Interviewer: What surface does this 73-residue minibinder cover on its target, a DUF2528 family protein from Pseudomonas?

The target sequence is MNEQTSVEPSNPAAPAVPNIKRFLVKDDWKDYQVTLEVNLDRLTVERAEMINGFWTDAEDRKDEESGDVIRTVIRLAGQEVIGEMLENRGAHFTPTCNRYPAQSATMKLHSGEGWGGESEGDDYGWCGIRVIGADVQPPNFEELSLTEISQ

The starting binder is SEELVEQHMNSEGYRRILEFMYEEARAAGDDERAAELARRLARAEAIIEGIERYFAENGLDLEEGKREINARR

Predicted starting complex, target first:
Amino acid sequence: MNEQTSVEPSNPAAPAVPNIKRFLVKDDWKDYQVTLEVNLDRLTVERAEMINGFWTDAEDRKDEESGDVIRTVIRLAGQEVIGEMLENRGAHFTPTCNRYPAQSATMKLHSGEGWGGESEGDDYGWCGIRVIGADVQPPNFEELSLTEISQ
Amino acid sequence: SEELVEQHMNSEGYRRILEFMYEEARAAGDDERAAELARRLARAEAIIEGIERYFAENGLDLEEGKREINARR
Repeated sequence: MNEQTSVEPSNPAAPAVPNIKRFLVKDDWKDYQVTLEVNLDRLTVERAEMINGFWTDAEDRKDEESGDVIRTVIRLAGQEVIGEMLENRGAHFTPTCNRYPAQSATMKLHSGEGWGGESEGDDYGWCGIRVIGADVQPPNFEELSLTEISQ
Repeated sequence: SEELVEQHMNSEGYRRILEFMYEEARAAGDDERAAELARRLARAEAIIEGIERYFAENGLDLEEGKREINARR
């Protein structure tokens, strides 16, 4: 069944299903990560340029992704989500767990002034990004040590 | 104050993205969405103008405040 948009080499066509991809955004030093699911038919180059341009240093960020503004915005979304989670004492969930934490994180992302808000009919929002997993935990007490230092 | 400078920067960015979304809605013929976006635009513009007026009335330099915040990044 299907579908069937022809796929040929000169321009890889969108798949017959929606162009949905998953990305892992990770802070290797602090061991934070979030998993994002992105509708790439919705997160266009034009929308990604608008989102990236909301904050300063947009060209520097884009350069870090070799000019790929869509990857830039996905990485920015992960940064935004991790930051919000840290402000709220962390988050830990997987795609197969309770949907509520993922929905809550996604709504918080979409409510940010640079992200374009919610969409009707799905959870991807105007920006085409939803949160489906997270492992963002502040340090536990037993992971800390205390050392007096000189004045 | 630094809070108002940050709010002004964010509201300017928000207005720019709302304008883009508004033009998308108009190009798509989505009049209901365009009307909603126009209302949000008006609110963002009012916030921007109010902050600009506050800085002007109190002899404060909004652009200097923005430079200070950007320098910390």

Designer: It covers a patch of helices and loops where methionine, tryptophan and several glycines lie among charged side chains. The structures and binding effects described here are all computed, and none is measured.

In the binder's first helix, Y14 rests against target E113, I17 against target M50, G114 and W126, and F20 against target E46, R47, M50 and W126. Binder M21 meets target G116 and W126, while binder E24 forms a salt bridge with target R47 and a hydrogen bond with W126. Each mutant carries swaps in the parent sequence, meaning the best binder so far.

Interviewer: Does combining R16E, F20R and A35E reduce binding?

Designer: Yes, predicted binding falls sharply, and no reliable pose emerges. Binder R16 originally grazes target M50, G53 and F54, while A35, in the binder's second helix, has no steady contact. F20R plausibly hurts by putting a charge where a ring meets target M50 and W126, though it is not isolated.

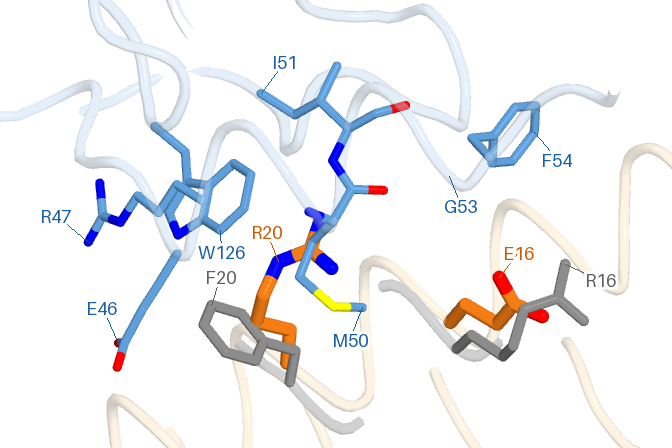
F20R and R16E overlaid on the parent pose near target M50, F54 and W126, with old side chains gray, new ones orange and target residues blue. Here and below, any dashes link polar atoms that lie close in one sampled model; the description keeps to bonds found in a majority of the models.

Interviewer: Do Y14E and F20M loosen the binder's hold?

Designer: Yes, the modelled hold is far weaker, with no dependable placement. Two binder rings disappear, one beside target E113 and one against target M50 and W126. The new glutamate may repel E113, and flexible methionine may replace a flat ring poorly.

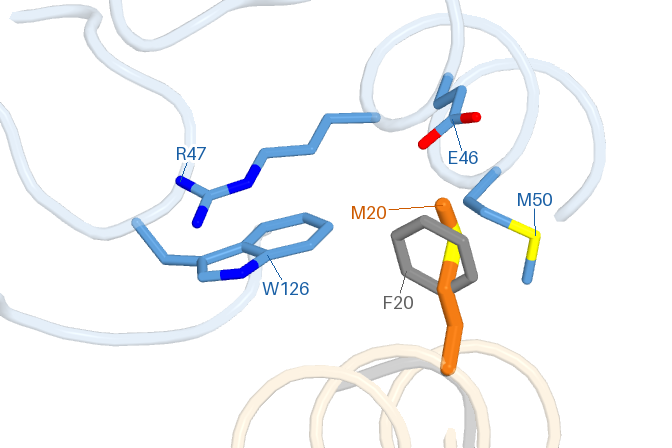
F20M overlaid on the parent pose, with target E46, R47, M50 and W126.

Interviewer: Is the effect of N10F, F20N and N70Q on affinity positive, negative or null?

Designer: Strongly negative in the prediction, which leaves the pose unresolved. Binder N10 only brushes target F54 and E113, and N70, in the binder's third helix, brushes target T56. I suspect the small polar asparagine at binder position 20, which cannot supply phenylalanine's broad nonpolar surface.

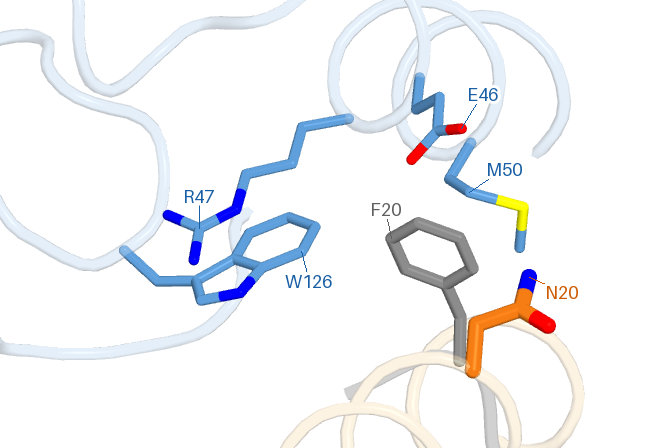
F20N placed on the parent pose beside target E46, R47, M50 and W126.

Interviewer: After I17R and M21Q, how well does the binder bind?

Designer: Probably far less well, and the prediction cannot place it with confidence. Both original side chains lie against target W126, and the isoleucine also meets target M50. Charged or polar replacements would be costly to shield from water there.

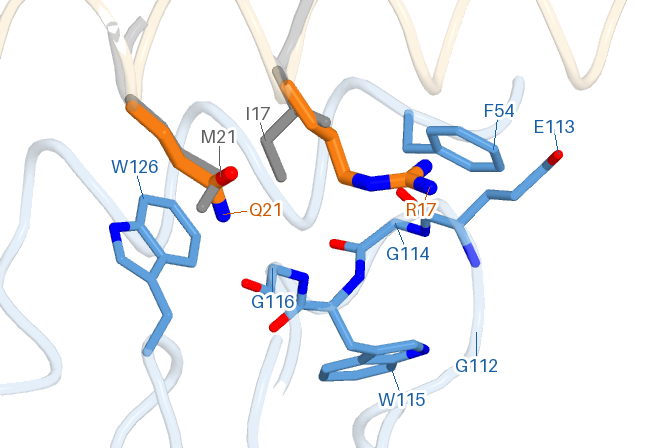
I17R and M21Q on the parent pose, near target G114, G116 and W126.

Interviewer: Does the I17V, F20M and R33T mutant show enhanced affinity over the parent sequence?

Designer: No, predicted affinity is greatly diminished, and the new contacts are uncertain. Binder R33 only skims target G116 and W126 beforehand. Valine and methionine keep the side chains facing target M50 nonpolar, so size and shape may matter as well as greasiness.

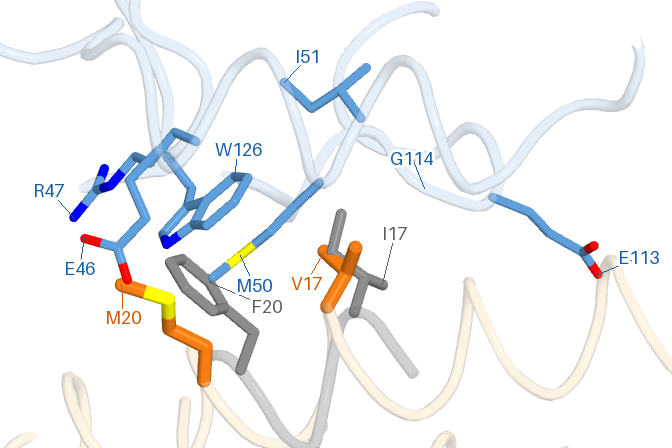
I17V and F20M with target R47, M50, G114 and W126.

Interviewer: Does N10A with R16E reduce binding?

Designer: Yes, computed binding drops steeply, without a trustworthy pose. Both original residues touch the target only lightly, around its F54, so the contacts do not explain a loss this large.

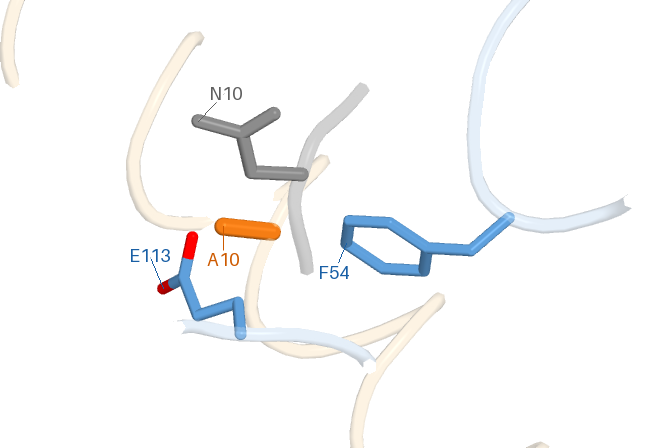
N10A beside target F54 and E113.

Interviewer: Do S1D and G13N weaken the hold on the target?

Designer: Yes, the predicted hold is reduced. Binder position 1 has no steady contact either way. Where glycine hardly reaches target F54, asparagine presses against it and hydrogen-bonds to its backbone. Added contact need not help, perhaps because a side chain here crowds the helix's approach.

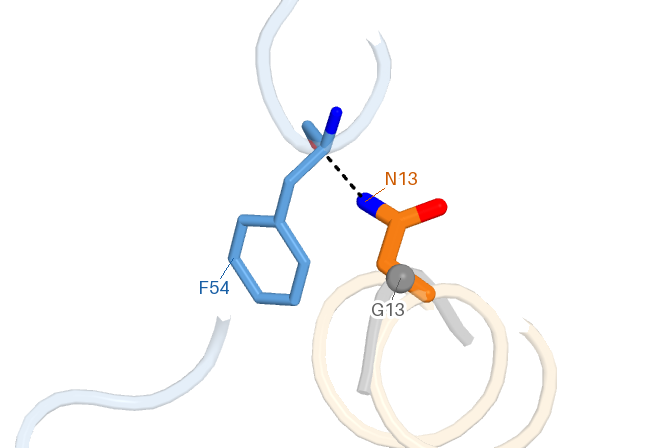
G13N beside target F54.

Interviewer: Is the effect of M21R with I69V positive, negative or null?

Designer: Strongly positive for predicted affinity, and this mutant becomes the parent sequence. Arginine keeps methionine's contact with target W126, hydrogen-bonds to the backbone of target G116 and forms a salt bridge with target E120. Elsewhere, binder N10 gains a hydrogen bond to target E113, binder Y14 meets target G117, and binder R33 pairs with target E120.

Positive charge seems to suit this acidic loop. Still, the swaps come together, so I69V may contribute even though neither residue there has a steady contact.

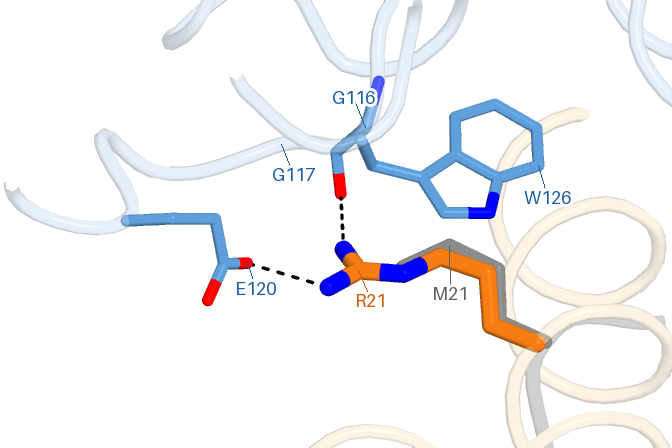
M21R with target G116, G117, E120 and W126.

Interviewer: How well does it bind after F20Y, E24K and R40K?

Designer: Probably much less well, with no settled pose in the prediction. E24K turns the partner of target R47 into a like charge, which may repel it. F20Y adds a hydroxyl near target E46, and R40K alters a second-helix residue that forms a salt bridge with target E118.

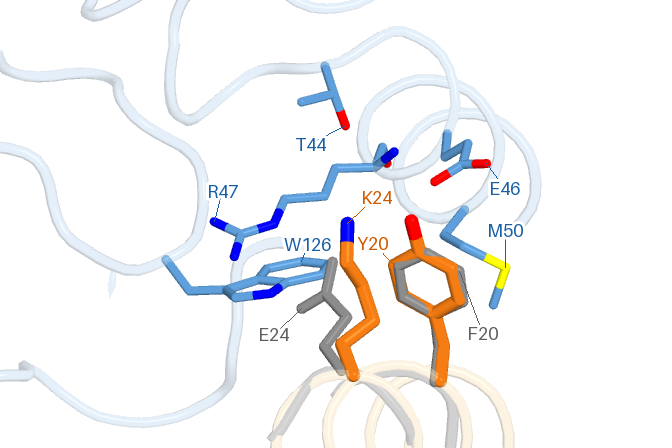
F20Y and E24K overlaid on the parent pose near target E46, R47 and W126.

Interviewer: Do F20H and R21L enhance affinity over the parent sequence?

Designer: No, computed affinity is much diminished and the placement is unclear. Leucine cannot reproduce arginine's polar bonds to target G116 and E120. Histidine offers target M50 and W126 a smaller, more polar ring. Either change could be responsible.

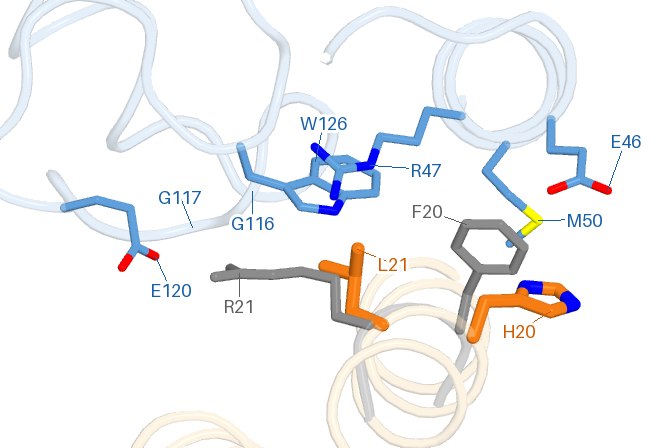
R21L and F20H on the parent pose, with target M50, G116, E120 and W126.

Interviewer: Do Y14F, I17S and R40Y reduce binding?

Designer: Yes, heavily, according to a prediction that finds no convincing pose. Serine probably leaves a gap against target M50 and W126, and tyrosine cannot keep the salt bridge to target E118. Y14F also removes the hydroxyl from the ring beside target E113 and G117.

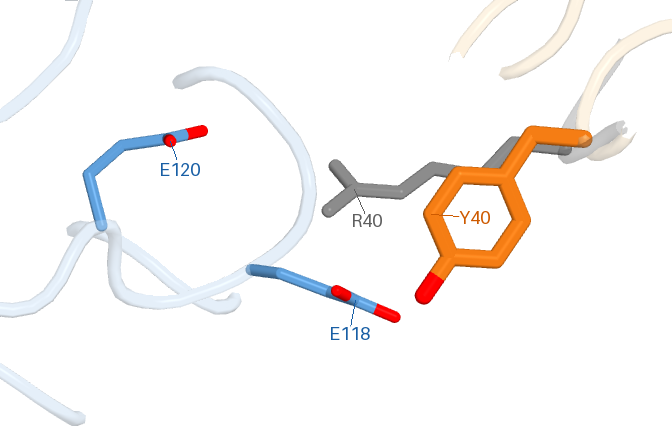
R40Y placed on the parent pose beside target E118 and E120.

Interviewer: Is the hold reduced by G13W, I17L and F20Y?

Designer: Yes, it is expected to be far weaker, and the pose is in doubt. Tryptophan adds great bulk beside target F54. The other swaps look conservative, but both reshape the surface meeting target M50 and W126, so their share is unknown.

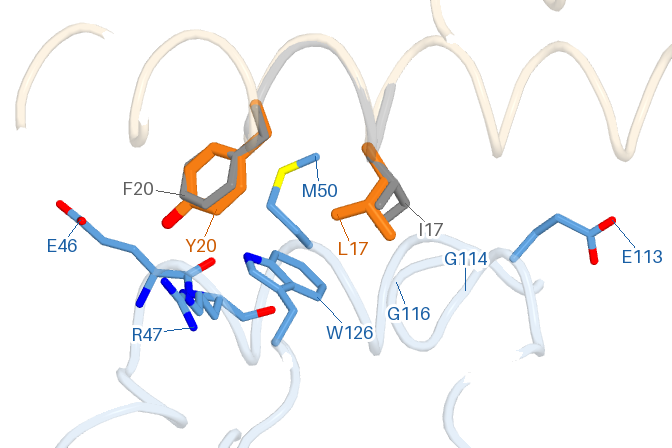
I17L and F20Y overlaid on the parent pose near target E46, M50 and W126.

Interviewer: Are G13D and R33K together positive, negative or null for affinity?

Designer: Very negative, as modelled, with no reliable arrangement. Aspartate brings charge and bulk to where glycine skims target F54. Lysine keeps arginine's charge but may not reproduce its salt bridge to target E120.

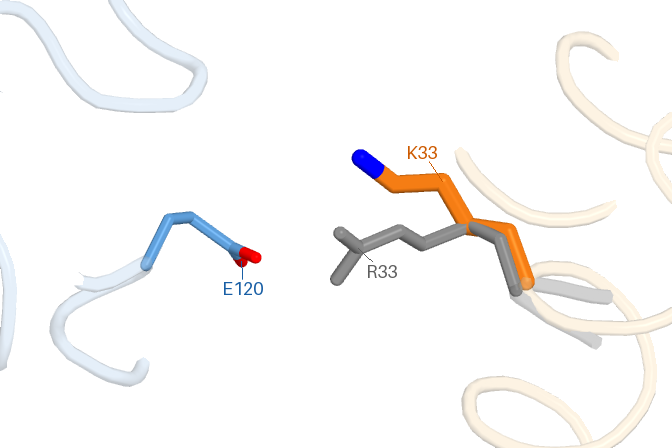
R33K on the parent pose beside target E120.

Interviewer: After Y14R, R16E and F20M, how good is binding?

Designer: Probably far poorer, and the computed placement is uncertain. The binder gives up its ring against target E113 and G117 and its ring against target M50 and W126, while reversing a charge near target F54. Lost aromatic packing is one possible cause, though R16E also recurs among the losses.

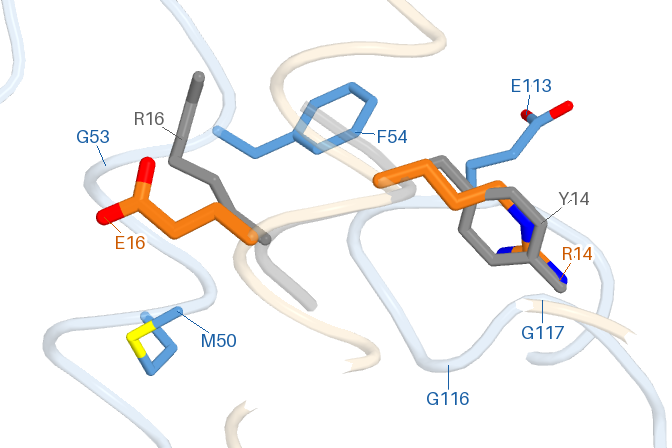
Y14R and R16E overlaid on the parent pose near target M50, F54, E113 and G117.

Interviewer: Does the F20Y and E24D mutant show enhanced affinity?

Designer: No, predicted affinity is greatly diminished. Tyrosine gains a hydrogen bond to target E46 but no longer lies against target R47. Aspartate keeps the salt bridge to R47, yet loses the packing against it and the hydrogen bond to target W126, perhaps through shorter reach. Binder N10 and R33 also lose their bonds to target E113 and E120, respectively.

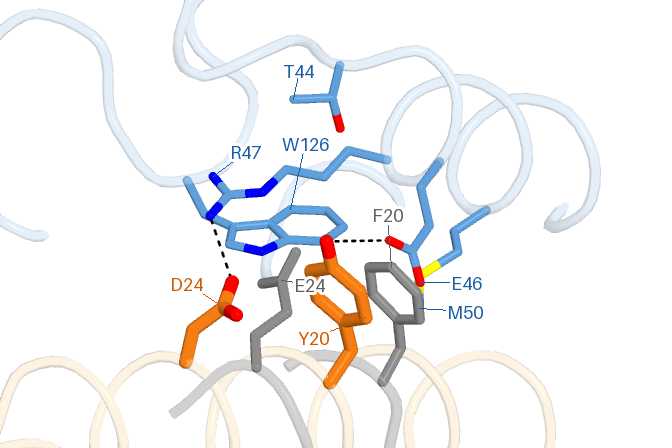
F20Y and E24D with target E46, R47, M50 and W126.

Interviewer: Does I17T with E24I reduce binding?

Designer: Yes, expected binding is much lower, with no clear pose. Threonine brings a hydroxyl to the nonpolar contact with target M50 and W126, while isoleucine cannot make glutamate's polar bonds to target R47 and W126. Each seems mismatched to its surroundings.

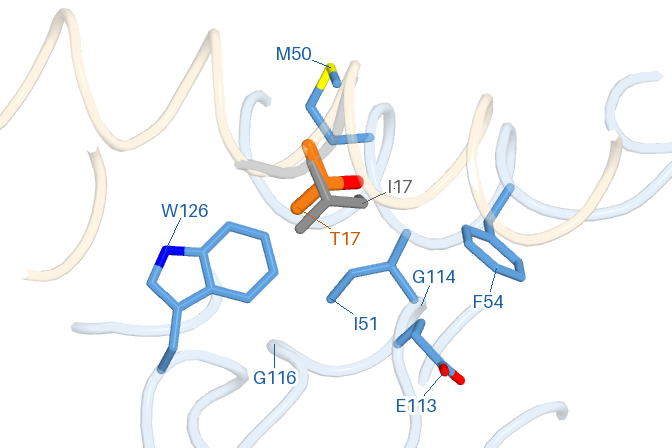
I17T placed on the parent pose near target M50, F54 and W126.

Interviewer: Do Q7R, R21M and E23R loosen the hold?

Designer: No, the predicted hold becomes firmer, and all three swaps enter the parent sequence. The restored methionine trades arginine's polar bonds for packing against target G116 and E118, still touching W126. Binder Y14 gains a hydrogen bond to the backbone of target G116. Meanwhile, binder R33 loses its bridge to target E120, and binder R40 its packing against target E118.

Binder positions 7 and 23 make no steady contact before or after. Their added positive charge might complement the acidic target from a distance, but no swap is isolated. Arginine at binder position 21 is evidently dispensable in this setting.

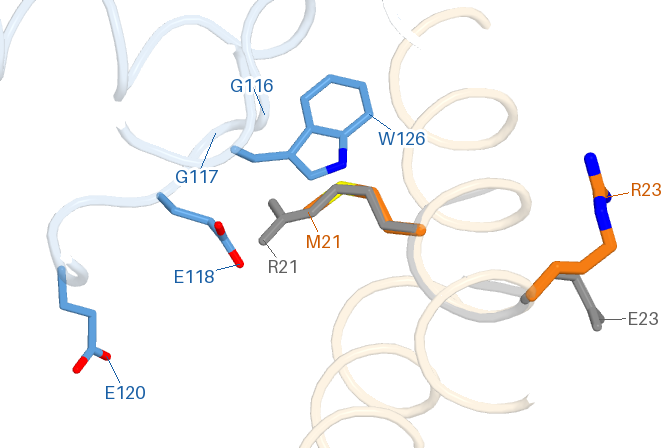
R21M and E23R with target G116, E118, E120 and W126.

Interviewer: Is the effect of G13S with E24Y positive, negative or null?

Designer: Strongly negative for computed affinity, without a secure pose. Tyrosine removes the negative charge paired with target R47 and adds bulk near target W126. Even a small serine may also crowd target F54.

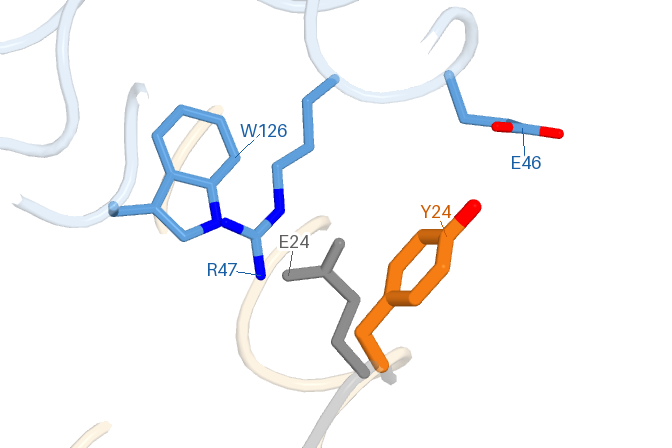
E24Y overlaid on the parent pose beside target E46, R47 and W126.

Interviewer: After R7S and G13L, how well does the binder bind?

Designer: Far less well, the prediction suggests. Binder position 7 still has no steady contact. Leucine settles against target F54, which glycine only grazes, and binder I17 gains contact with target G114. However, binder Y14 loses its packing against target E113 and its hydrogen bonds to the backbone of target G116 and G117. The extra bulk may shift the neighbouring tyrosine.

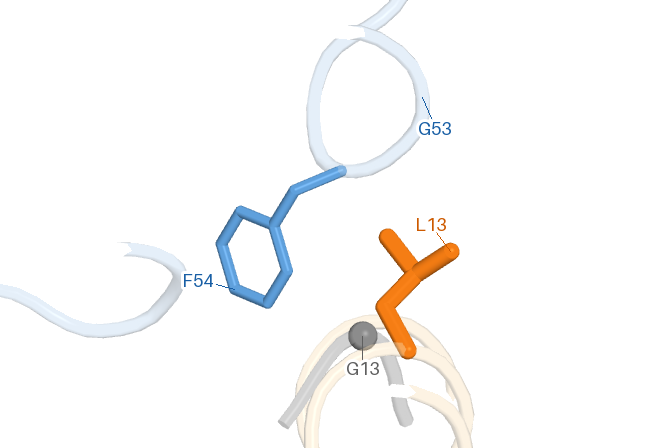
G13L beside target G53 and F54.

Interviewer: Which design is best overall?

Designer: The one carrying Q7R, E23R and I69V, with methionine back at position 21. It is predicted to bind far better than the start, with a confidently modelled interface. None of those three residues steadily touches the target, so their direct contacts do not explain the gain.

Its sequence is SEELVERHMNSEGYRRILEFMYREARAAGDDERAAELARRLARAEAIIEGIERYFAENGLDLEEGKREVNARR

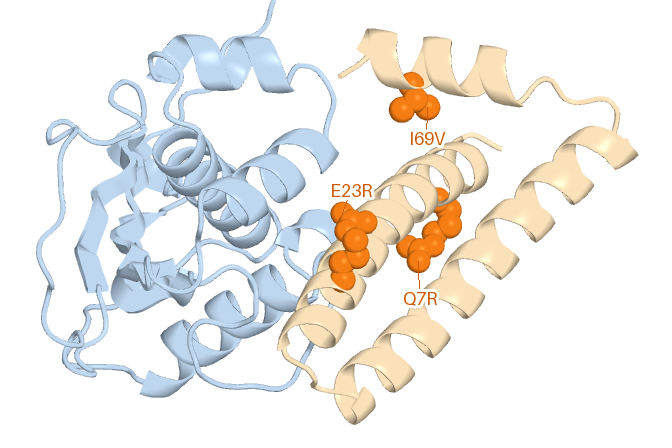
The whole final complex, with the target pale blue, the binder pale orange and side chains that differ from the start as orange spheres.

Interviewer: What does this target want from a binder?

Designer: The predictions favor a first helix with closely fitting nonpolar side chains: I17 and F20 against target M50 and W126, and M21 against target G116, E118 and W126, where arginine is also accommodated. Polar anchors flank them. Binder Y14 supplies a ring and hydrogen bonds to the backbone of target G116 and G117, while binder E24 has the charge and reach for target R47 and W126. From the second helix, binder R33 and R40 form salt bridges with target E118.

They also favor keeping glycine at binder position 13 and arginine at 16, and possibly adding positive charge outside the contact patch. They argue against polar or smaller residues at binder position 17, replacing the rings at 14 and 20, and shortening or removing the acid at 24. Because every mutant combines swaps, each of these preferences remains an inference.